Client: The target is a bacterial (2Fe-2S)-binding protein: MVTTDDKRQVAVTIRHQGDERVHKLRRGLGFQALAAAAPTPIEFDCRAADCGICVIRVTEHPEHLSPPTTGERDFLTAMRAAPDERLACQCRVLGDVTVEVDDYGPG

The starting nanobody, numbered sequentially along its chain: EVQLVESGGGLVQAGESLRLSCAASGSVSDIYYMGWYRQPPGKQREGVAAIYFLGTTYYAESVKGRFAISKANAKNTVYLQMNSLRPEDTAVYYCKVKLTYRSYWGQGTQVTVSS

In silico complex, binder last:
Amino acid sequence: MVTTDDKRQVAVTIRHQGDERVHKLRRGLGFQALAAAAPTPIEFDCRAADCGICVIRVTEHPEHLSPPTTGERDFLTAMRAAPDERLACQCRVLGDVTVEVDDYGPG
Amino acid sequence: EVQLVESGGGLVQAGESLRLSCAASGSVSDIYYMGWYRQPPGKQREGVAAIYFLGTTYYAESVKGRFAISKANAKNTVYLQMNSLRPEDTAVYYCKVKLTYRSYWGQGTQVTVSS
Repeated sequence: MVTTDDKRQVAVTIRHQGDERVHKLRRGLGFQALAAAAPTPIEFDCRAADCGICVIRVTEHPEHLSPPTTGERDFLTAMRAAPDERLACQCRVLGDVTVEVDDYGPG
Repeated sequence: EVQLVESGGGLVQAGESLRLSCAASGSVSDIYYMGWYRQPPGKQREGVAAIYFLGTTYYAESVKGRFAISKANAKNTVYLQMNSLRPEDTAVYYCKVKLTYRSYWGQGTQVTVSS
């Protein structure tokens, strides 16, 4: 059970295909730490702002993520990303946040 | 809205080659990631090869040196050249592309490698 007294933990809500799942994460860790603990729909490969597979949409509390790194800003600019899109591999999670990824098609 | 069509699968003998194609159509603007995944019988889907936005490629360890990924940007098409095929390469192969946080998947094409 998540409580307001757990100052070391933050709630990461991931929306995928119309569903939501809440994950607990120690404040200051990145999204890749979630994948080590439980399956998530957020994928990682390069982890260096170089591939884009980890791109997410931040739907609630984007201010709770660390500022974009230089590499992240450069990549997102080159891809003409929307203002609410981030590279998950470049983020530290500093407070509760809600993010979205989606998969489409028959496969 | 984006549609992906894989082609080029089939039945081959060990040691032979196949070339898979994946053509993206629809409201395609900037594809910054194109890749191939496969699902062997009774197993989870796994990554095989990808081309990143900047042109860097990735290969799963089990296919390095045997498979080669390439793309034709003018056609929004990615290819997977599969050489020296082994029975363990038998799987349904899926194409995936990313436009932002949205991934699009193809229907899959069966590759069967008999010994």

Consultant: Every structure and outcome here comes from a computational prediction, and none from a binding measurement.

Client: The first step puts S103R and Y104F into the binder's CDR3. What happens?

Consultant: The pair is expected to hurt, so the starting design remains the template. Binder S103 makes backbone hydrogen bonds with target D102 and Y104, while binder Y104 rests against the target's own Y104. The variant has no reliable placement on the target, so its contacts are unknown.

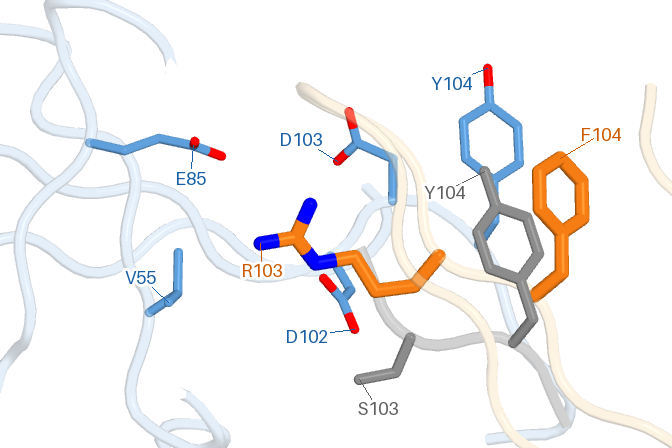
S103R and Y104F near target D102, D103 and Y104, with old side chains gray, new ones orange and target residues blue. The close-ups each come from a single predicted structure, whose polar contacts are dashed; the description keeps to bonds found in a majority of the models.

Client: What about D30N in CDR1 with T100V in CDR3?

Consultant: Together they are predicted to impair binding severely. Binder D30 forms a salt bridge with target R80, and binder T100 hydrogen-bonds to target E85. Asparagine lacks the charge and valine the hydroxyl. Either loss might explain why no dependable complex emerges.

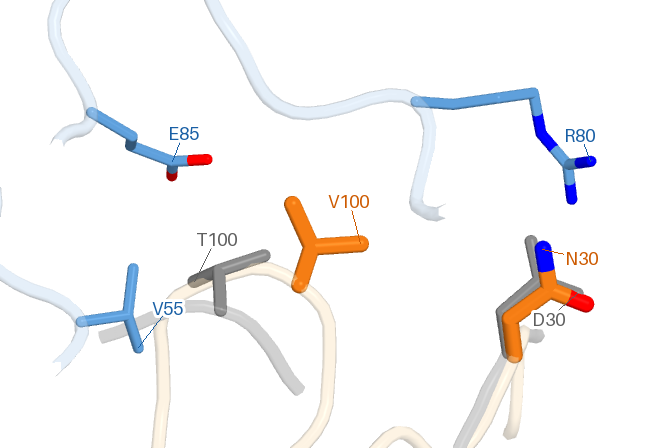
T100V and D30N on the earlier pose, with target V55, R80 and E85.

Client: And F53L with R102W?

Consultant: These are expected to hurt badly, leaving the binder's position uncertain. In the template, F53 of CDR2 lies against F75 and M79 on a target helix, and R102 of CDR3 against target Y104. Leucine may cover that greasy patch less well, but the tryptophan could equally be responsible.

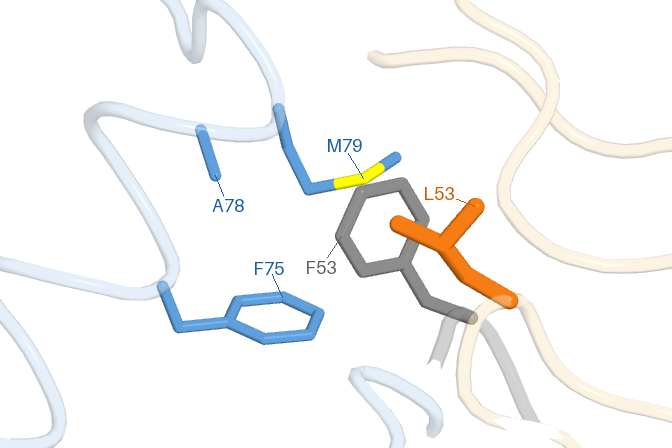
F53L beside target F75, A78 and M79.

Client: How do Y32D and L54A fare?

Consultant: They are predicted to impair binding. Binder Y32 in CDR1 contacts target G52, V55 and M79, whereas binder L54 only grazes target D50. The new arrangement is unresolved, though a charged aspartate plausibly suits that nonpolar surface poorly.

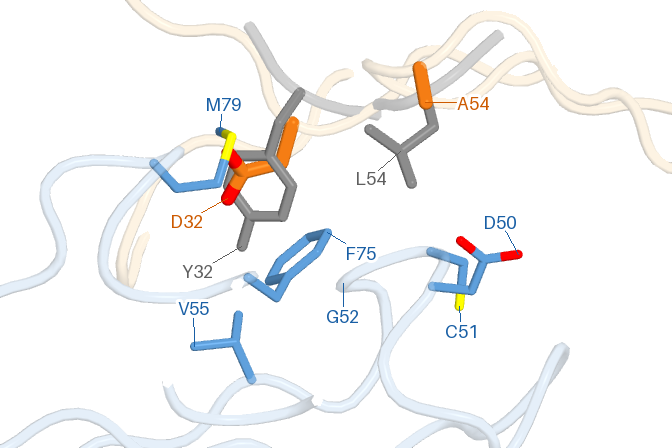
Y32D and L54A on the earlier pose, near target D50, G52, V55 and M79.

Client: Suppose R102W is paired with S103Y.

Consultant: That is expected to hurt a great deal. Both binder positions run alongside target D102 to Y104, with S103 pairing backbone to backbone. Large rings might crowd that pairing, but the prediction yields no trustworthy structure to check.

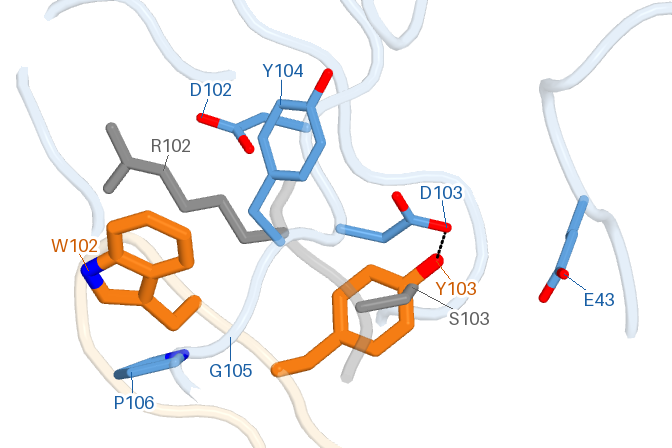
S103Y and R102W along target D102, D103, Y104 and G105.

Client: What about L54I with R102S?

Consultant: The combination is predicted to impair binding sharply, and the binder finds no convincing position. Its L54 only brushes target D50, so I suspect R102S more: serine offers much less surface to target Y104 than arginine's long side chain.

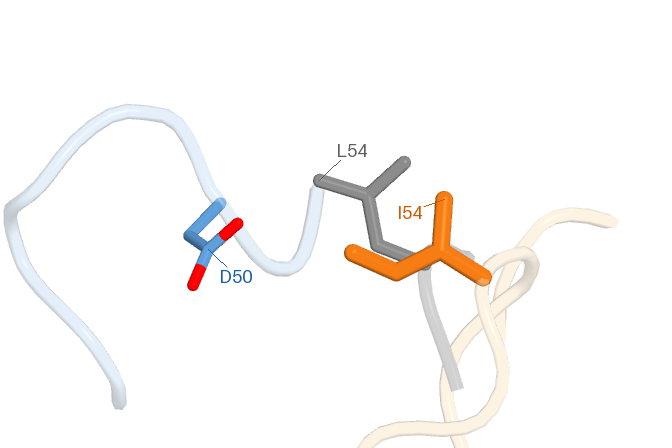
L54I on the earlier pose, beside target D50.

Client: Next, G55D in CDR2 and T100S in CDR3?

Consultant: This pair is expected to help, and it becomes the template. Binder S100 keeps the hydrogen bond that threonine makes to target E85, and binder position 55 has no consistent target contact before or after. These contacts don't explain the gain, and neither mutation can be credited alone.

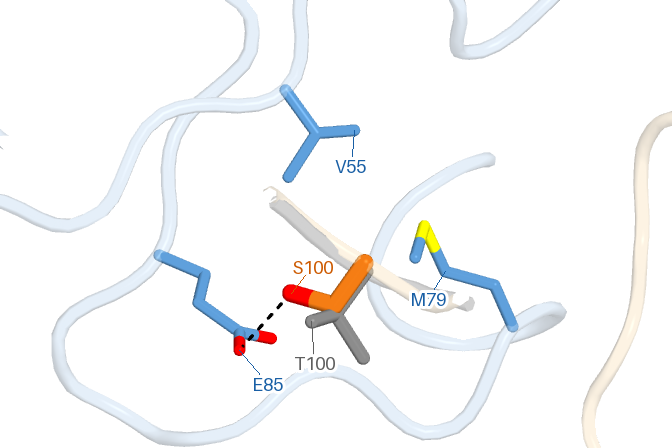
T100S with target V55, M79 and E85.

Client: On that template, what do Y52W and S100Y do?

Consultant: They are predicted to impair binding, so neither is kept. Binder W52 in CDR2 retains tyrosine's hydrogen bond to target D45 and its contact with C51, and also reaches C46 and D50. Binder Y100 touches target E85 but loses serine's hydrogen bond, which may outweigh the broader coverage.

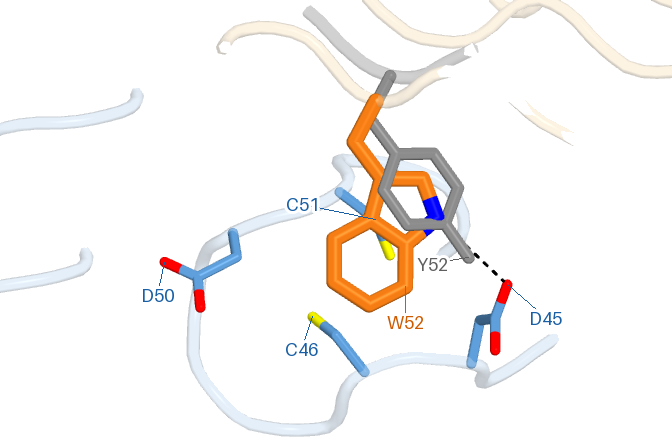
Y52W against target D45, C46, D50 and C51.

Client: And Y101R with R102S?

Consultant: That is expected to hurt greatly, with no credible docking. Binder Y101 lies across target V55, I56, R57, E100 and V101, largely strand residues, and its backbone bonds to target D102. Arginine would replace that ring with a positive charge near target R57, while serine shortens the neighboring side chain.

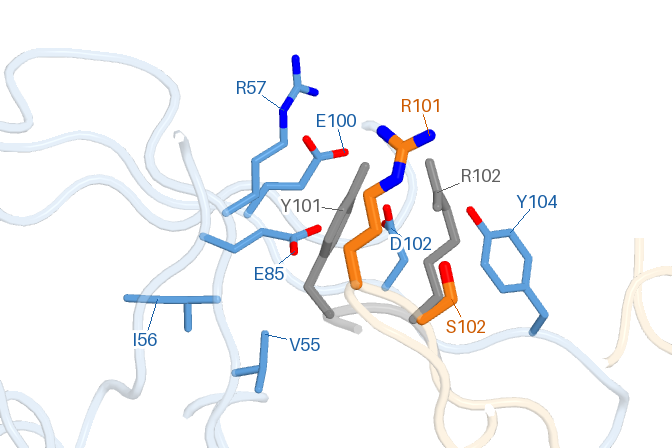
Y101R and R102S on the earlier pose, near target V55, R57, E100 and Y104.

Client: How about Y33W with S100R?

Consultant: These are predicted to impair binding heavily. Binder Y33 in CDR1 sits against target I53, and binder S100 bonds to target E85. Arginine could in principle pair with that glutamate, but no stable placement appears; perhaps one or both replacements are too bulky.

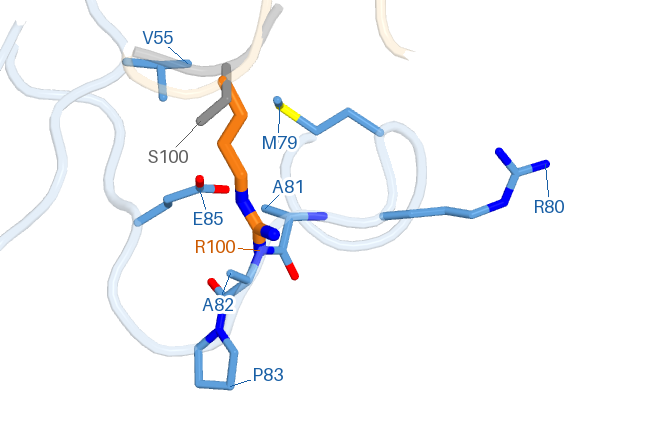
S100R on the earlier pose, among target V55, M79, R80 and E85.

Client: What follows from Y52N with Y101R?

Consultant: The pair is expected to hurt, and the binder shifts. Its N52 trades tyrosine's bond to target D45 for hydrogen bonds to the backbone of target D50 and C51. Binder R101 leaves the strand contacts, touches target A82, makes a backbone hydrogen bond with E85, and sits near the like charge of R57. Binder K98 also loses target I53. The lost ring at 101 and the repulsion are plausible causes.

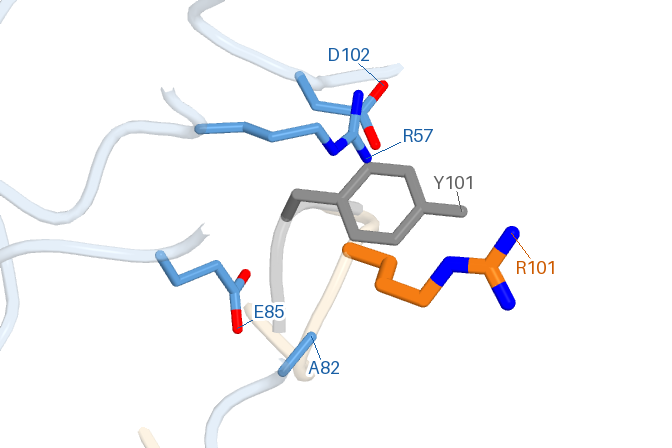
Y101R with target R57, A82, E85 and D102, the old binder laid onto the new pose.

Client: And R102L with Y104E?

Consultant: They are predicted to impair binding markedly, and the complex is left undefined. Both original binder residues lean on target Y104. Glutamate removes an aromatic partner and brings negative charge toward an already acidic stretch, which may add to any cost of losing arginine.

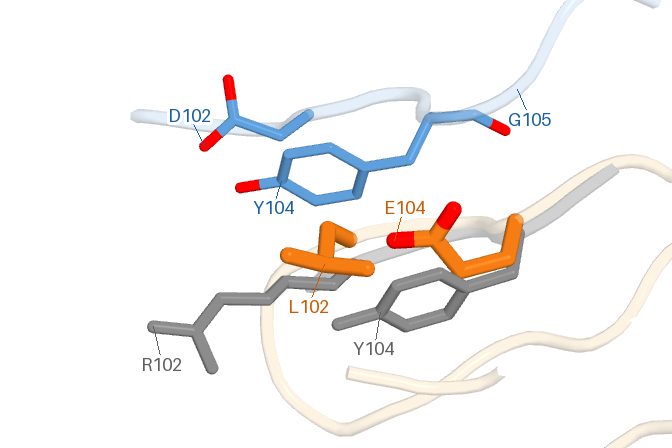
R102L and Y104E on the earlier pose, with target D102, Y104 and G105.

Client: What about K98D and R102H, both in CDR3?

Consultant: These are expected to hurt severely. Binder K98 contacts target I53, and binder R102 contacts target Y104. There is no reliable new structure, but making this loop less positive probably suits such an acidic target surface poorly.

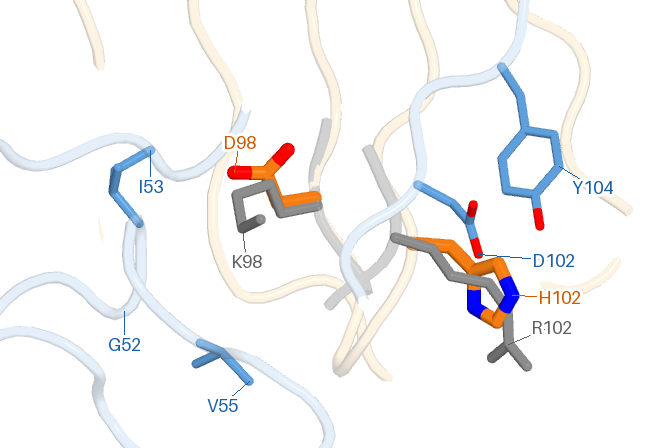
K98D and R102H on the earlier pose, near target I53, V55, D102 and Y104.

Client: And Y101K with Y104F?

Consultant: That pair is predicted to impair binding substantially, with no well-defined fit. Phenylalanine keeps a ring available for target Y104, whereas lysine removes the ring spanning the target's strands and puts a charge near its R57. Lysine seems the likelier problem, though Y104F also appears in an earlier setback.

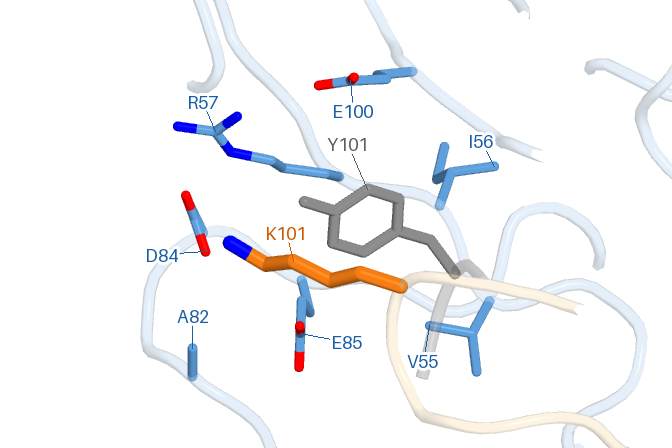
Y101K on the earlier pose, with target V55, I56, R57 and E100.

Client: What happens with Y32V and Y58F?

Consultant: They are expected to help, and both enter the template. Binder V32 keeps the contact with target M79 but gives up tyrosine's contact and backbone hydrogen bond with target G52. Binder position 58 in CDR2 just skims target D45 either way. A compact nonpolar residue may suit the methionine, but the contacts offer no clear reason for the gain.

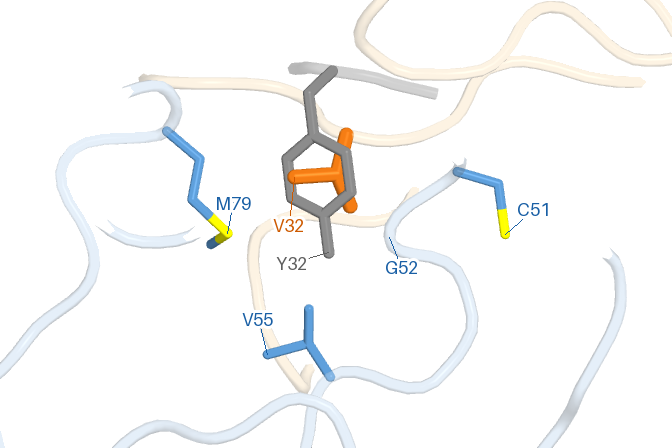
Y32V near target C51, G52, V55 and M79.

Client: From there, Y52L and F58L?

Consultant: Those are predicted to impair binding considerably and are dropped. Binder L52 still touches target C51 but loses tyrosine's contact and hydrogen bond with target D45. Binder L58 now rests against that aspartate. Surrounding a carboxylate with hydrocarbon while removing its bonding partner is probably costly.

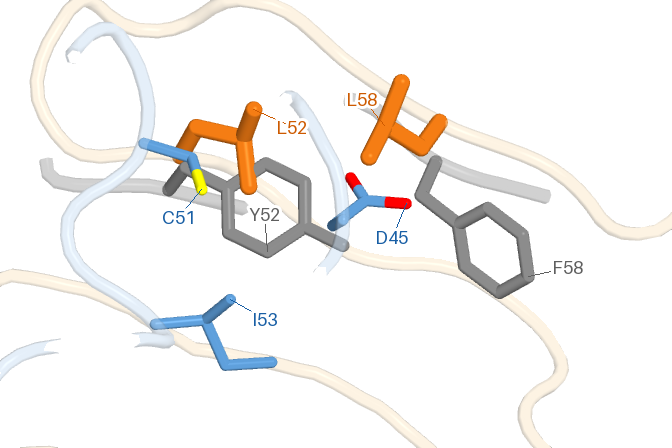
Y52L and F58L with target D45, C51 and I53.

Client: What about Y52N with T56N, both in CDR2?

Consultant: This is expected to help greatly, and it becomes the template. Binder N52 gives up target D45 and hydrogen-bonds to the backbone of target D50 and C51, while binder Y33 takes over bonding to D45. Binder V32 gains target G52 and F75, although binder Y101 loses target V55. Binder N56 lightly touches target D50, where threonine has no steady contact. The small amide at 52 may let the loops settle closer. Its earlier setback comes alongside Y101R on another template, so neither step isolates its effect.

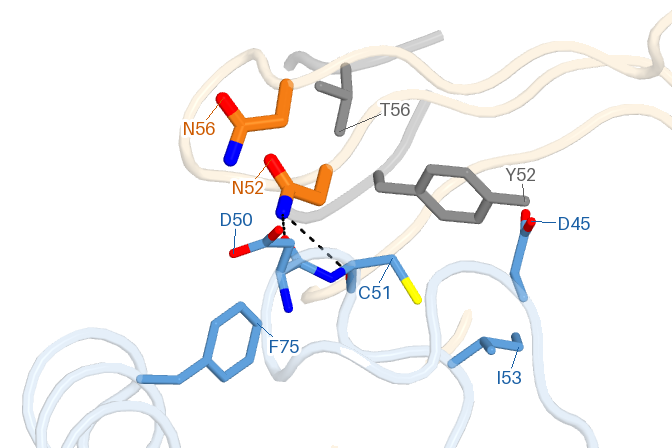
Y52N and T56N near target D45, D50, C51 and I53.

Client: And S100V with S103R?

Consultant: They are predicted to impair binding strongly, so the template stands. The binder moves, and its V100 exchanges the hydrogen bond to target E85 for contacts with target V55 and M79 and a backbone bond to target Y104. Binder R103 forms salt bridges with target E43 and D102, but serine's backbone pairing disappears, as does binder K98's bond to target I53. The new charge pairs apparently cannot make up for the disrupted fit.

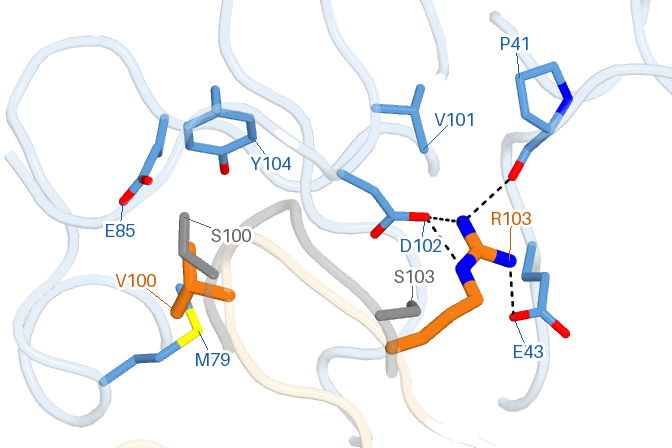
S103R and S100V with target P41, E43, M79, E85 and D102.

Client: Which design comes out best overall?

Consultant: The one carrying Y32V, Y52N, G55D, T56N, Y58F and T100S. It is predicted to bind far better than the start, with a confidently modelled interface.

Its sequence is: EVQLVESGGGLVQAGESLRLSCAASGSVSDIVYMGWYRQPPGKQREGVAAINFLDNTFYAESVKGRFAISKANAKNTVYLQMNSLRPEDTAVYYCKVKLSYRSYWGQGTQVTVSS

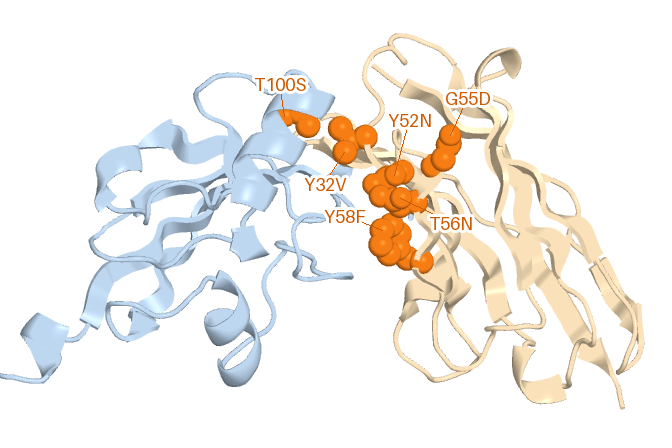
The whole final complex, with the target pale blue, the binder pale orange and side chains that differ from the start as orange spheres.

Client: So what does this target want from a binder?

Consultant: The predictions favor a CDR3 that follows the target's strands and tail. That means binder Y101 across target I56, R57, E100 and V101, a small serine at 103 pairing its backbone with target D102 and Y104, and binder R102 and Y104 against the target's tyrosine. Position 100 does best with a small hydroxyl for target E85, and K98 bonds to the backbone of target I53 and V55. From the framework, Y37 and K96 engage target E43, and W105 bonds to target D103.

The target's helix around F75 and M79 is met by nonpolar binder residues V32, F53 and L54. Its loop from D45 to C51 favors hydrogen-bond donors, binder Y33 for D45 and N52 for the backbone, with F58 alongside.

Since mutations come in pairs, individual preferences remain inferences. The predictions argue against replacing binder R102, placing a positive charge at 101, putting bulk at 100 or 103, introducing acids at 32, 98 or 104, and leaving target D45 or E85 without a hydrogen-bond partner.